Researcher: The target is a Gp49 family protein from Bilophila: MSDLKTYIGVKRIQAEPQERNGKPGYRVIYGPDGYESWSPKDVFEAAYLPISRPDRLMVDDINDFINASDVHVEKRGEKSTLVEIEFPTGWKDYEVSSCVDPANYDEELGKQYALANIASRLWKTLGFVLQWADHGLKTT

The starting nanobody is: EVQLVESGGGVVQPGGSLRLSCVASRIDDAFFFMAWYRQTPGNQRDWLATIFFTDSTYYADSVKGRFTVSRDNAKNTVYLQMNSLRPEDTALYYCRDIVFGYWGQGTLVTVSS

Predicted complex (target, then binder):
Amino acid sequence: MSDLKTYIGVKRIQAEPQERNGKPGYRVIYGPDGYESWSPKDVFEAAYLPISRPDRLMVDDINDFINASDVHVEKRGEKSTLVEIEFPTGWKDYEVSSCVDPANYDEELGKQYALANIASRLWKTLGFVLQWADHGLKTT
Amino acid sequence: EVQLVESGGGVVQPGGSLRLSCVASRIDDAFFFMAWYRQTPGNQRDWLATIFFTDSTYYADSVKGRFTVSRDNAKNTVYLQMNSLRPEDTALYYCRDIVFGYWGQGTLVTVSS
């Protein structure tokens, strides 16, 4: 009888580009004095995103994550901008920005408003992920 | 909880320059949508400049070309560079985090001979 259970985990690694046998890839290090491996480029880049510092998020990391996402902007009615974003994970988020007077409608400004709110939510979400990747879970 | 602290205000002669700073009290906070305002006694706060985390910037016509907003993400700080100052720029200057709605306490700028 199988006793398999499903688990998820996250990890922070260090890596550098490294060609092996004529194929592009990465040399991957799983901690201080830790296990090393090599990953093909496409496999590595499907699993890992760079962060600008080893131990904390920066605003530039959030901006880079949004720039790697699919962003769609649509005018709704006379005074609202809808932003739909699909992150590299396939997860979607939405934000709407509205002006009071339709004569003041500005799509680019509305987009920036919406993206700033999305970025603030990502800050919390990715901060949670980094804390887990860096410190693991406390045992009970 | 984020607290904003403005600094860099003071007394300057017409035509002079000042740089204002706005810093969050916690280093692990981040600014995504920041703006500068100013207020004279008896009036509402006037919007001056906005900077987004994308580095997009916007200015009121009254300060365009004289004021520049910028940011230093490593210091969690937003700046307002004010050049060619005029007596009518005398005011209490505030930064605001638009996403969370926080205001600082303000820094006073006086432009006089």

How does it sit?

Modeller: Its CDR1 and CDR2 lie against target helices. Binder Phe32 and Phe53 cover a largely nonpolar patch around target Val59, Ala116 and Ala119, while binder Phe52 meets target Leu109, Gln112 and Tyr113. Numbering is sequential along each chain, not an antibody scheme. All structures and binding effects here are computed, not measured.

Researcher: What about changing binder phenylalanine 31 to histidine and phenylalanine 53 to tyrosine?

Modeller: The pair is predicted to be harmful. Binder Phe31 only grazes target Val59, but Phe53 nestles among target Val59, Ile66 and Leu115, where a hydroxyl may be awkward to bury. No reliable pose emerges to check that.

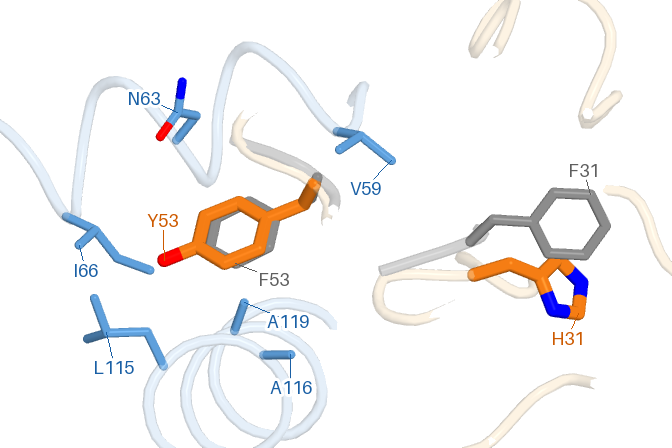
Phenylalanine 53 to tyrosine and phenylalanine 31 to histidine, with old side chains gray, new ones orange and target residues, including Val59 and Leu115, blue. In every panel, a dashed line is a polar contact in that particular model; the text follows the consensus of the predictions, so the two can differ.

Researcher: Phenylalanine 33 to valine, serine 56 to lysine and glycine 101 to asparagine?

Modeller: Predicted affinity is much higher, making this the baseline. Binder Val33 keeps target Tyr113 but releases Ala116, Lys56 still meets target Gln112, and position 101 makes no lasting contact. Binder Arg71 gains a salt bridge to target Asp60. No single substitution can take the credit.

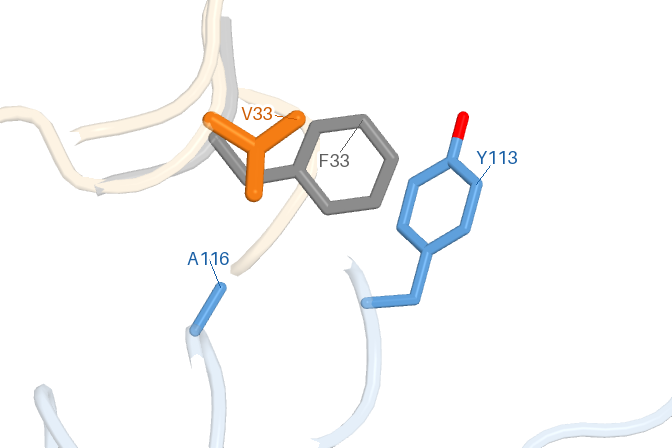
Phenylalanine 33 to valine, with target Tyr113 and Ala116.

Researcher: Phenylalanine 31 to leucine, with lysine 56 back to serine?

Modeller: This is predicted to be harmless but no gain, so the baseline stays. Both positions keep their contacts, while binder Arg71 loses its salt bridge. That suggests neither the bridge nor the lysine is essential to the earlier improvement.

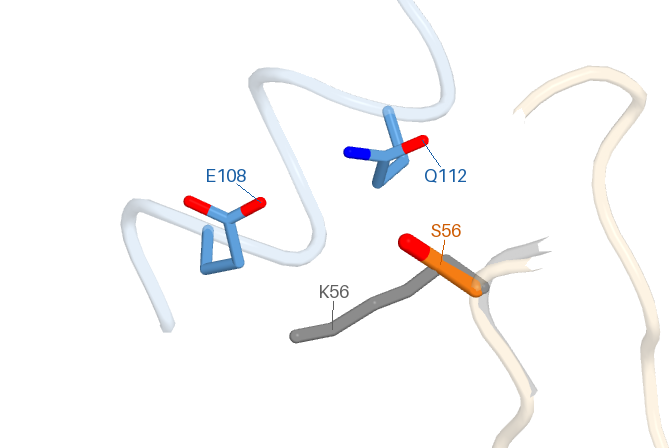
Lysine 56 to serine, with target Glu108 and Gln112.

Researcher: Phenylalanine 52 to tyrosine and phenylalanine 100 to leucine?

Modeller: The calculation strongly disfavors this candidate. Binder Tyr52 keeps the same neighbours, and Leu100 loses a faint contact with target Ser120. The salt bridge goes, and binder Phe53 leaves target Val59. The added hydroxyl may unsettle the loop.

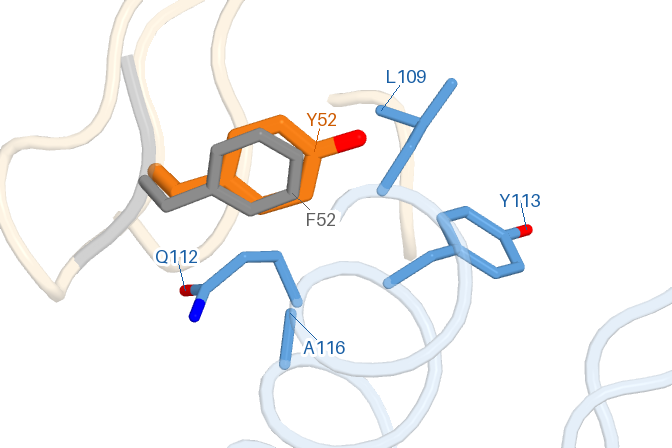
Phenylalanine 52 to tyrosine, with target Leu109, Gln112 and Tyr113.

Researcher: Alanine 30 to leucine, phenylalanine 52 to lysine and phenylalanine 53 to histidine?

Modeller: Predicted affinity is far lower, and the pose is uncertain. Charged and polar groups probably suit the nonpolar surface poorly, though enlarging binder Ala30 beside target Trp123 could also matter.

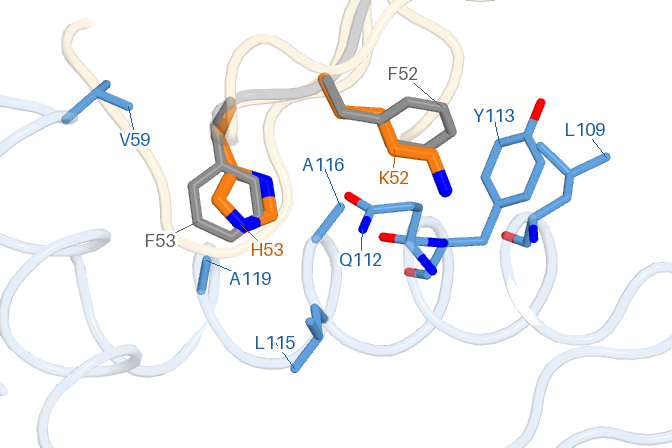
Phenylalanine 53 to histidine and phenylalanine 52 to lysine, overlaid on the earlier pose, with target Leu109, Tyr113 and Leu115.

Researcher: Tyrosine 58 to phenylalanine and valine 99 to methionine?

Modeller: These are predicted to be helpful, and both join the baseline. Without its hydroxyl, the binder's ring extends its contacts from target Leu109 to Glu108 and Gln112. Binder Met99 rests against target Ala116 and Asn117, where valine only skims the surface, and binder Lys56 gains target Glu108. Fuller packing plausibly explains the gain.

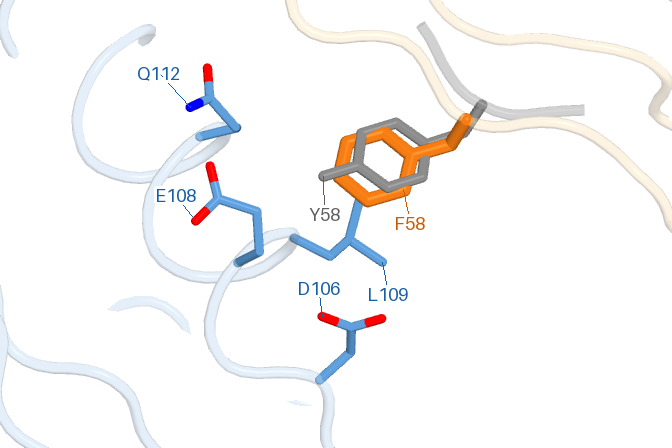
Tyrosine 58 to phenylalanine, with target Glu108, Leu109 and Gln112.

Researcher: Aspartate 28 to isoleucine, alanine 30 to glycine and methionine 99 to proline?

Modeller: The calculation disfavors them. Binder positions 28 and 99 lose their contacts, and Gly30 leaves target Trp123. Binder Asp29 gains a salt bridge to target Arg56 and a backbone hydrogen bond to Val59, apparently too little to repay the lost packing.

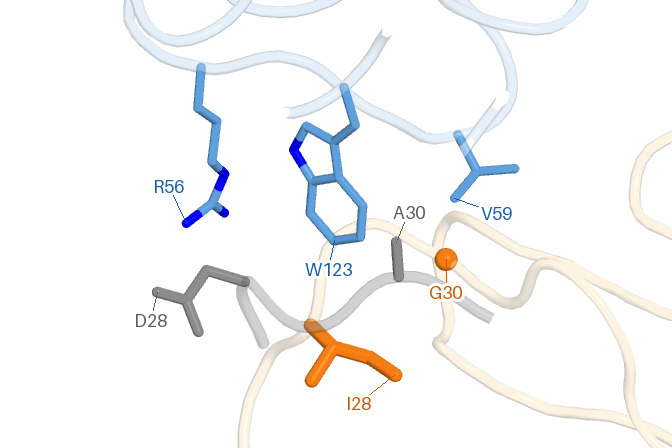
Aspartate 28 to isoleucine and alanine 30 to glycine, with target Arg56, Val59 and Trp123.

Researcher: Phenylalanine 52 to tyrosine and threonine 54 to serine?

Modeller: That is predicted to be very harmful, leaving no dependable pose. Serine could in principle keep threonine's hydrogen bond to target Gln112. Both candidates with binder Tyr52 fare badly, which casts suspicion on its hydroxyl without isolating it.

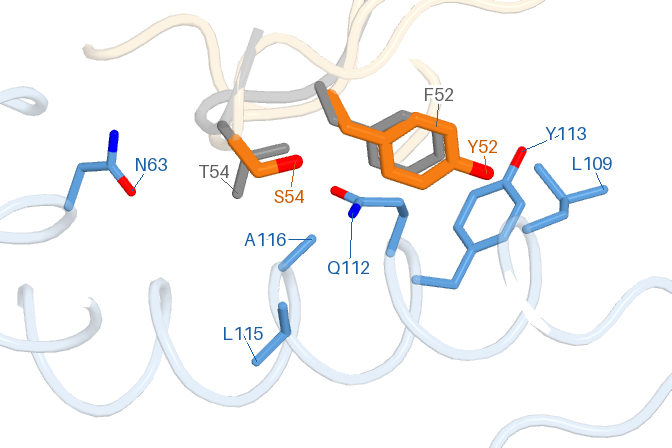
Phenylalanine 52 to tyrosine and threonine 54 to serine, overlaid on the earlier pose, with target Leu109, Gln112 and Tyr113.

Researcher: Phenylalanine 32 to leucine and phenylalanine 53 to leucine?

Modeller: Predicted affinity is lower. Binder Leu32 loses target Trp123. Binder Leu53 trades broad packing for contact with target Ala116 and a backbone hydrogen bond to Asn63. Leucine is nonpolar but seems too small to replace these rings.

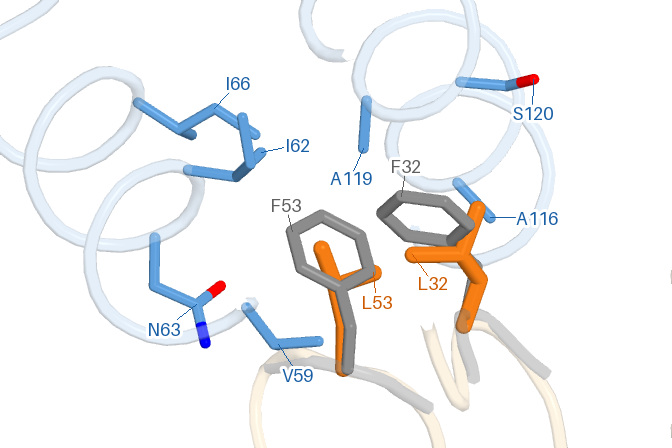
Phenylalanines 32 and 53 to leucine, with target Asn63, Ala116 and Ala119.

Researcher: Phenylalanine 52 to leucine, phenylalanine 53 to leucine and methionine 99 to glutamine?

Modeller: This candidate is heavily disfavored by the calculation and cannot be placed reliably. Shrinking both CDR2 rings and putting an amide near target Ala116 probably removes too much nonpolar contact.

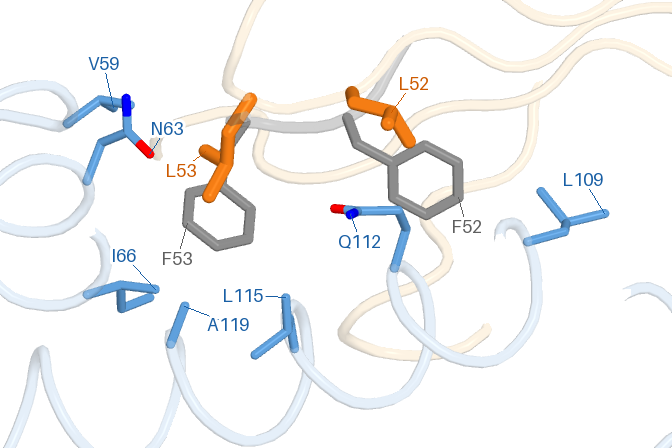
Phenylalanines 52 and 53 to leucine, with target Ile66, Leu109 and Leu115.

Researcher: Phenylalanine 53 to isoleucine and lysine 56 to asparagine?

Modeller: Together they are predicted to be harmful. Binder Ile53 keeps target Val59 and Ala119 but loses Ile66, Leu115 and Ala116. Binder Asn56 gives up target Glu108 and hydrogen-bonds to Gln112, while binder Asn73 loses its bond to target Asp60. Again, a smaller side chain seems to underfill the site.

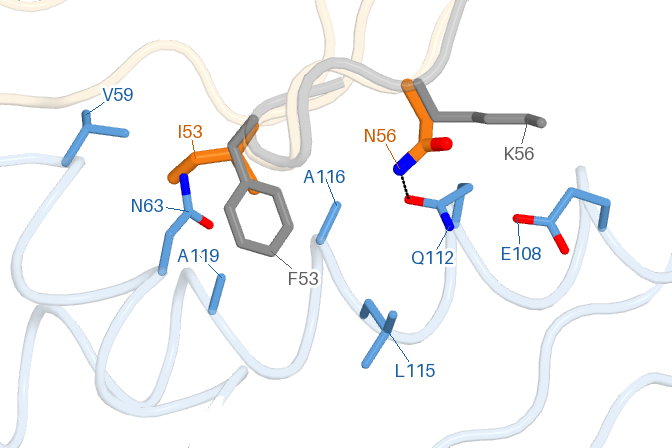
Phenylalanine 53 to isoleucine and lysine 56 to asparagine, with target Val59, Gln112 and Ala119.

Researcher: Phenylalanine 31 to proline and phenylalanine 32 to tyrosine?

Modeller: Predicted affinity falls below the baseline's. Binder Tyr32 leaves target Ala119, Ser120 and Trp123 for Val59, and binder Pro31 takes over part of the vacated patch. Proline may be a poor stand-in for the displaced ring.

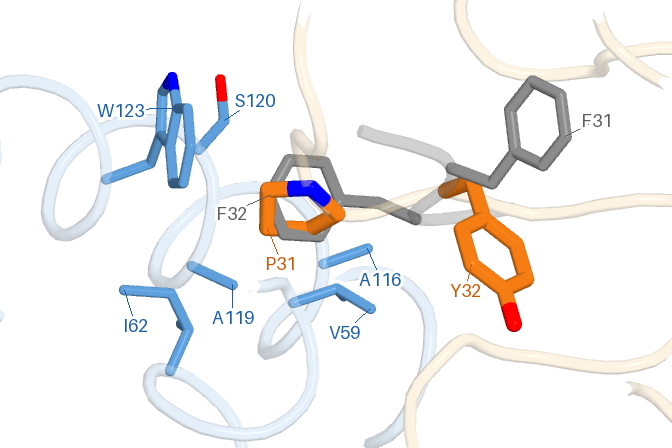
Phenylalanine 32 to tyrosine and phenylalanine 31 to proline, with target Val59, Ala119 and Trp123.

Researcher: Phenylalanine 32 to serine and phenylalanine 53 to leucine?

Modeller: Here predicted affinity is much lower. Binder Ser32 makes no lasting contact, and Leu53 holds only target Val59 and Asn63. The earlier candidate with leucine at both positions differs only at 32 and suffers less, so nonpolar bulk there appears valuable.

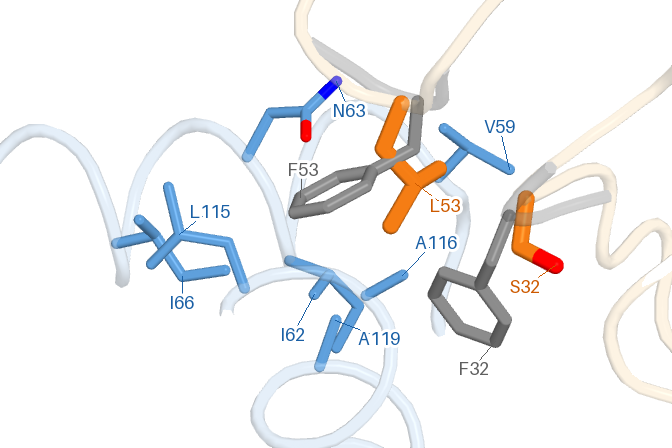
Phenylalanine 53 to leucine and phenylalanine 32 to serine, with target Val59, Ile62 and Asn63.

Researcher: Phenylalanine 52 to glutamine and threonine 54 to leucine?

Modeller: The calculation strongly disfavors the pair and finds no trustworthy pose. Glutamine lacks the flat ring that meets target Leu109 and Tyr113, and leucine's side chain cannot hydrogen-bond to target Gln112. Either loss could matter.

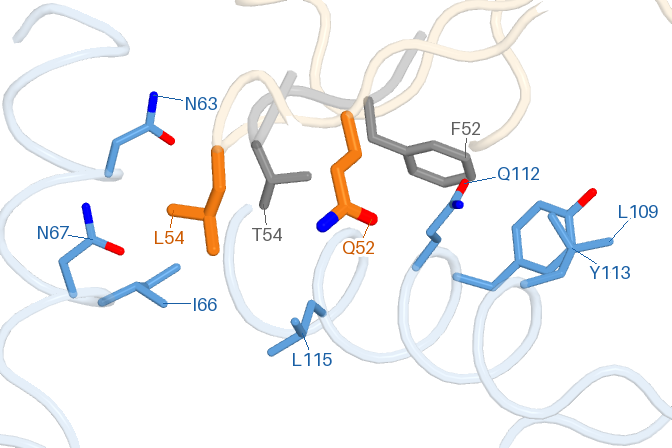
Phenylalanine 52 to glutamine and threonine 54 to leucine, with target Leu109, Gln112 and Tyr113.

Researcher: Phenylalanine 32 to glycine and phenylalanine 53 to tyrosine?

Modeller: These are predicted to be very harmful. Binder Gly32 loses the ring's contacts, and Tyr53 hydrogen-bonds to target Asn63 but packs less widely. The nanobody shifts, with Phe31 moving onto the nonpolar patch, perhaps to fill the gap, and Thr54 losing its bond to target Gln112.

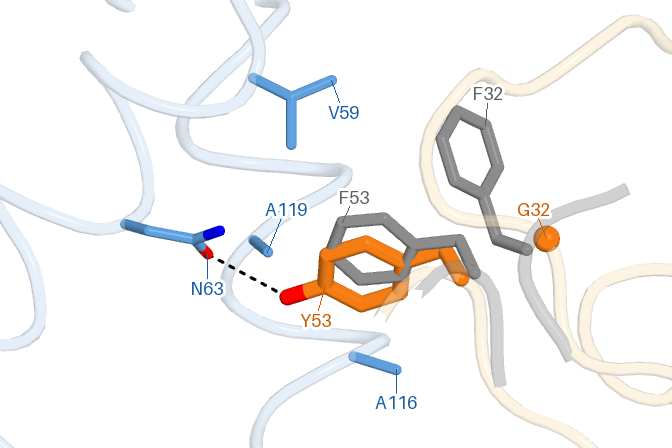
Phenylalanine 53 to tyrosine and phenylalanine 32 to glycine, the old binder overlaid on the new pose, with target Val59, Asn63 and Ala116.

Researcher: Aspartate 28 to tyrosine, alanine 30 to phenylalanine and phenylalanine 58 to alanine?

Modeller: Predicted affinity is far lower. Binder Tyr28 finds no stable partner, while Phe30 adds target Leu57, Met58 and Val59. Binder Ala58 keeps target Leu109 but loses Glu108 and Gln112. Removing that ring may outweigh the added contacts.

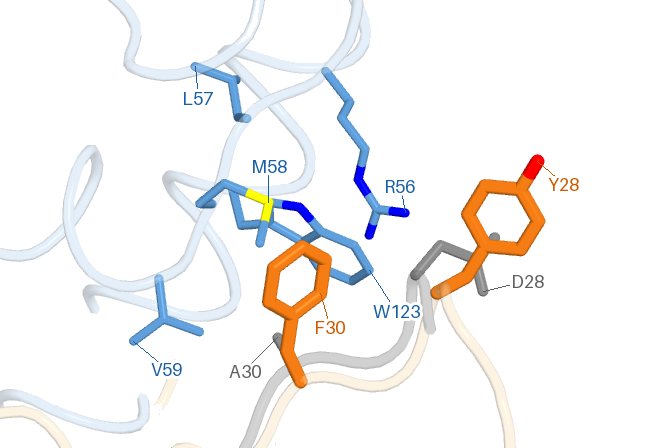
Alanine 30 to phenylalanine and aspartate 28 to tyrosine, with target Leu57, Met58 and Trp123.

Researcher: Isoleucine 98 to proline and phenylalanine 100 to arginine?

Modeller: The calculation favors this candidate, which becomes the baseline. Binder Pro98 sits against target Tyr113, which isoleucine only brushes, and position 100 has no lasting contact either way. Binder Phe32 regains target Ile62 and Ala116. Proline may steady the loop, and arginine may suit an exposed position.

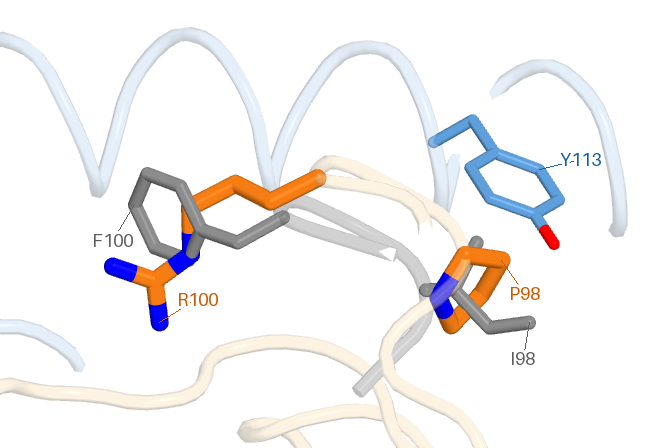
Isoleucine 98 to proline and phenylalanine 100 to arginine, with target Tyr113.

Researcher: Which design is best overall?

Modeller: This one, with predicted affinity far above the start's and a confidently modelled interface. It carries Val33, Lys56, Phe58, Pro98, Met99, Arg100 and Asn101: EVQLVESGGGVVQPGGSLRLSCVASRIDDAFFVMAWYRQTPGNQRDWLATIFFTDKTFYADSVKGRFTVSRDNAKNTVYLQMNSLRPEDTALYYCRDPMRNYWGQGTLVTVSS

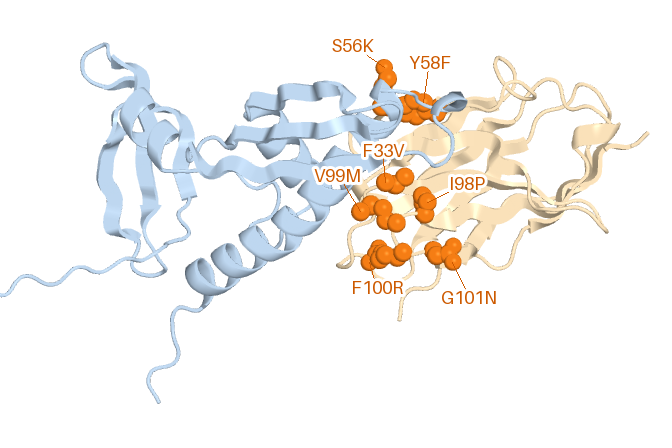
The final complex, with the target pale blue, the binder pale orange and side chains that differ from the start as orange spheres.

Researcher: What does this target want from a binder?

Modeller: The predictions favor phenylalanine at binder positions 32, 52 and 53: the first reaching target Trp123, the second against Leu109 and Tyr113, and the third beside Ile66 and Leu115. Around that core, the favored design keeps binder Thr54 hydrogen-bonded to target Gln112 and has nonpolar packing from binder Ala30, Val33, Phe58, Pro98 and Met99.

Candidates that shrink the core rings or make them more polar, even with tyrosine, are consistently disfavored, and new polar contacts do not rescue lost packing. Because the substitutions come in groups, most preferences at single positions remain inferences.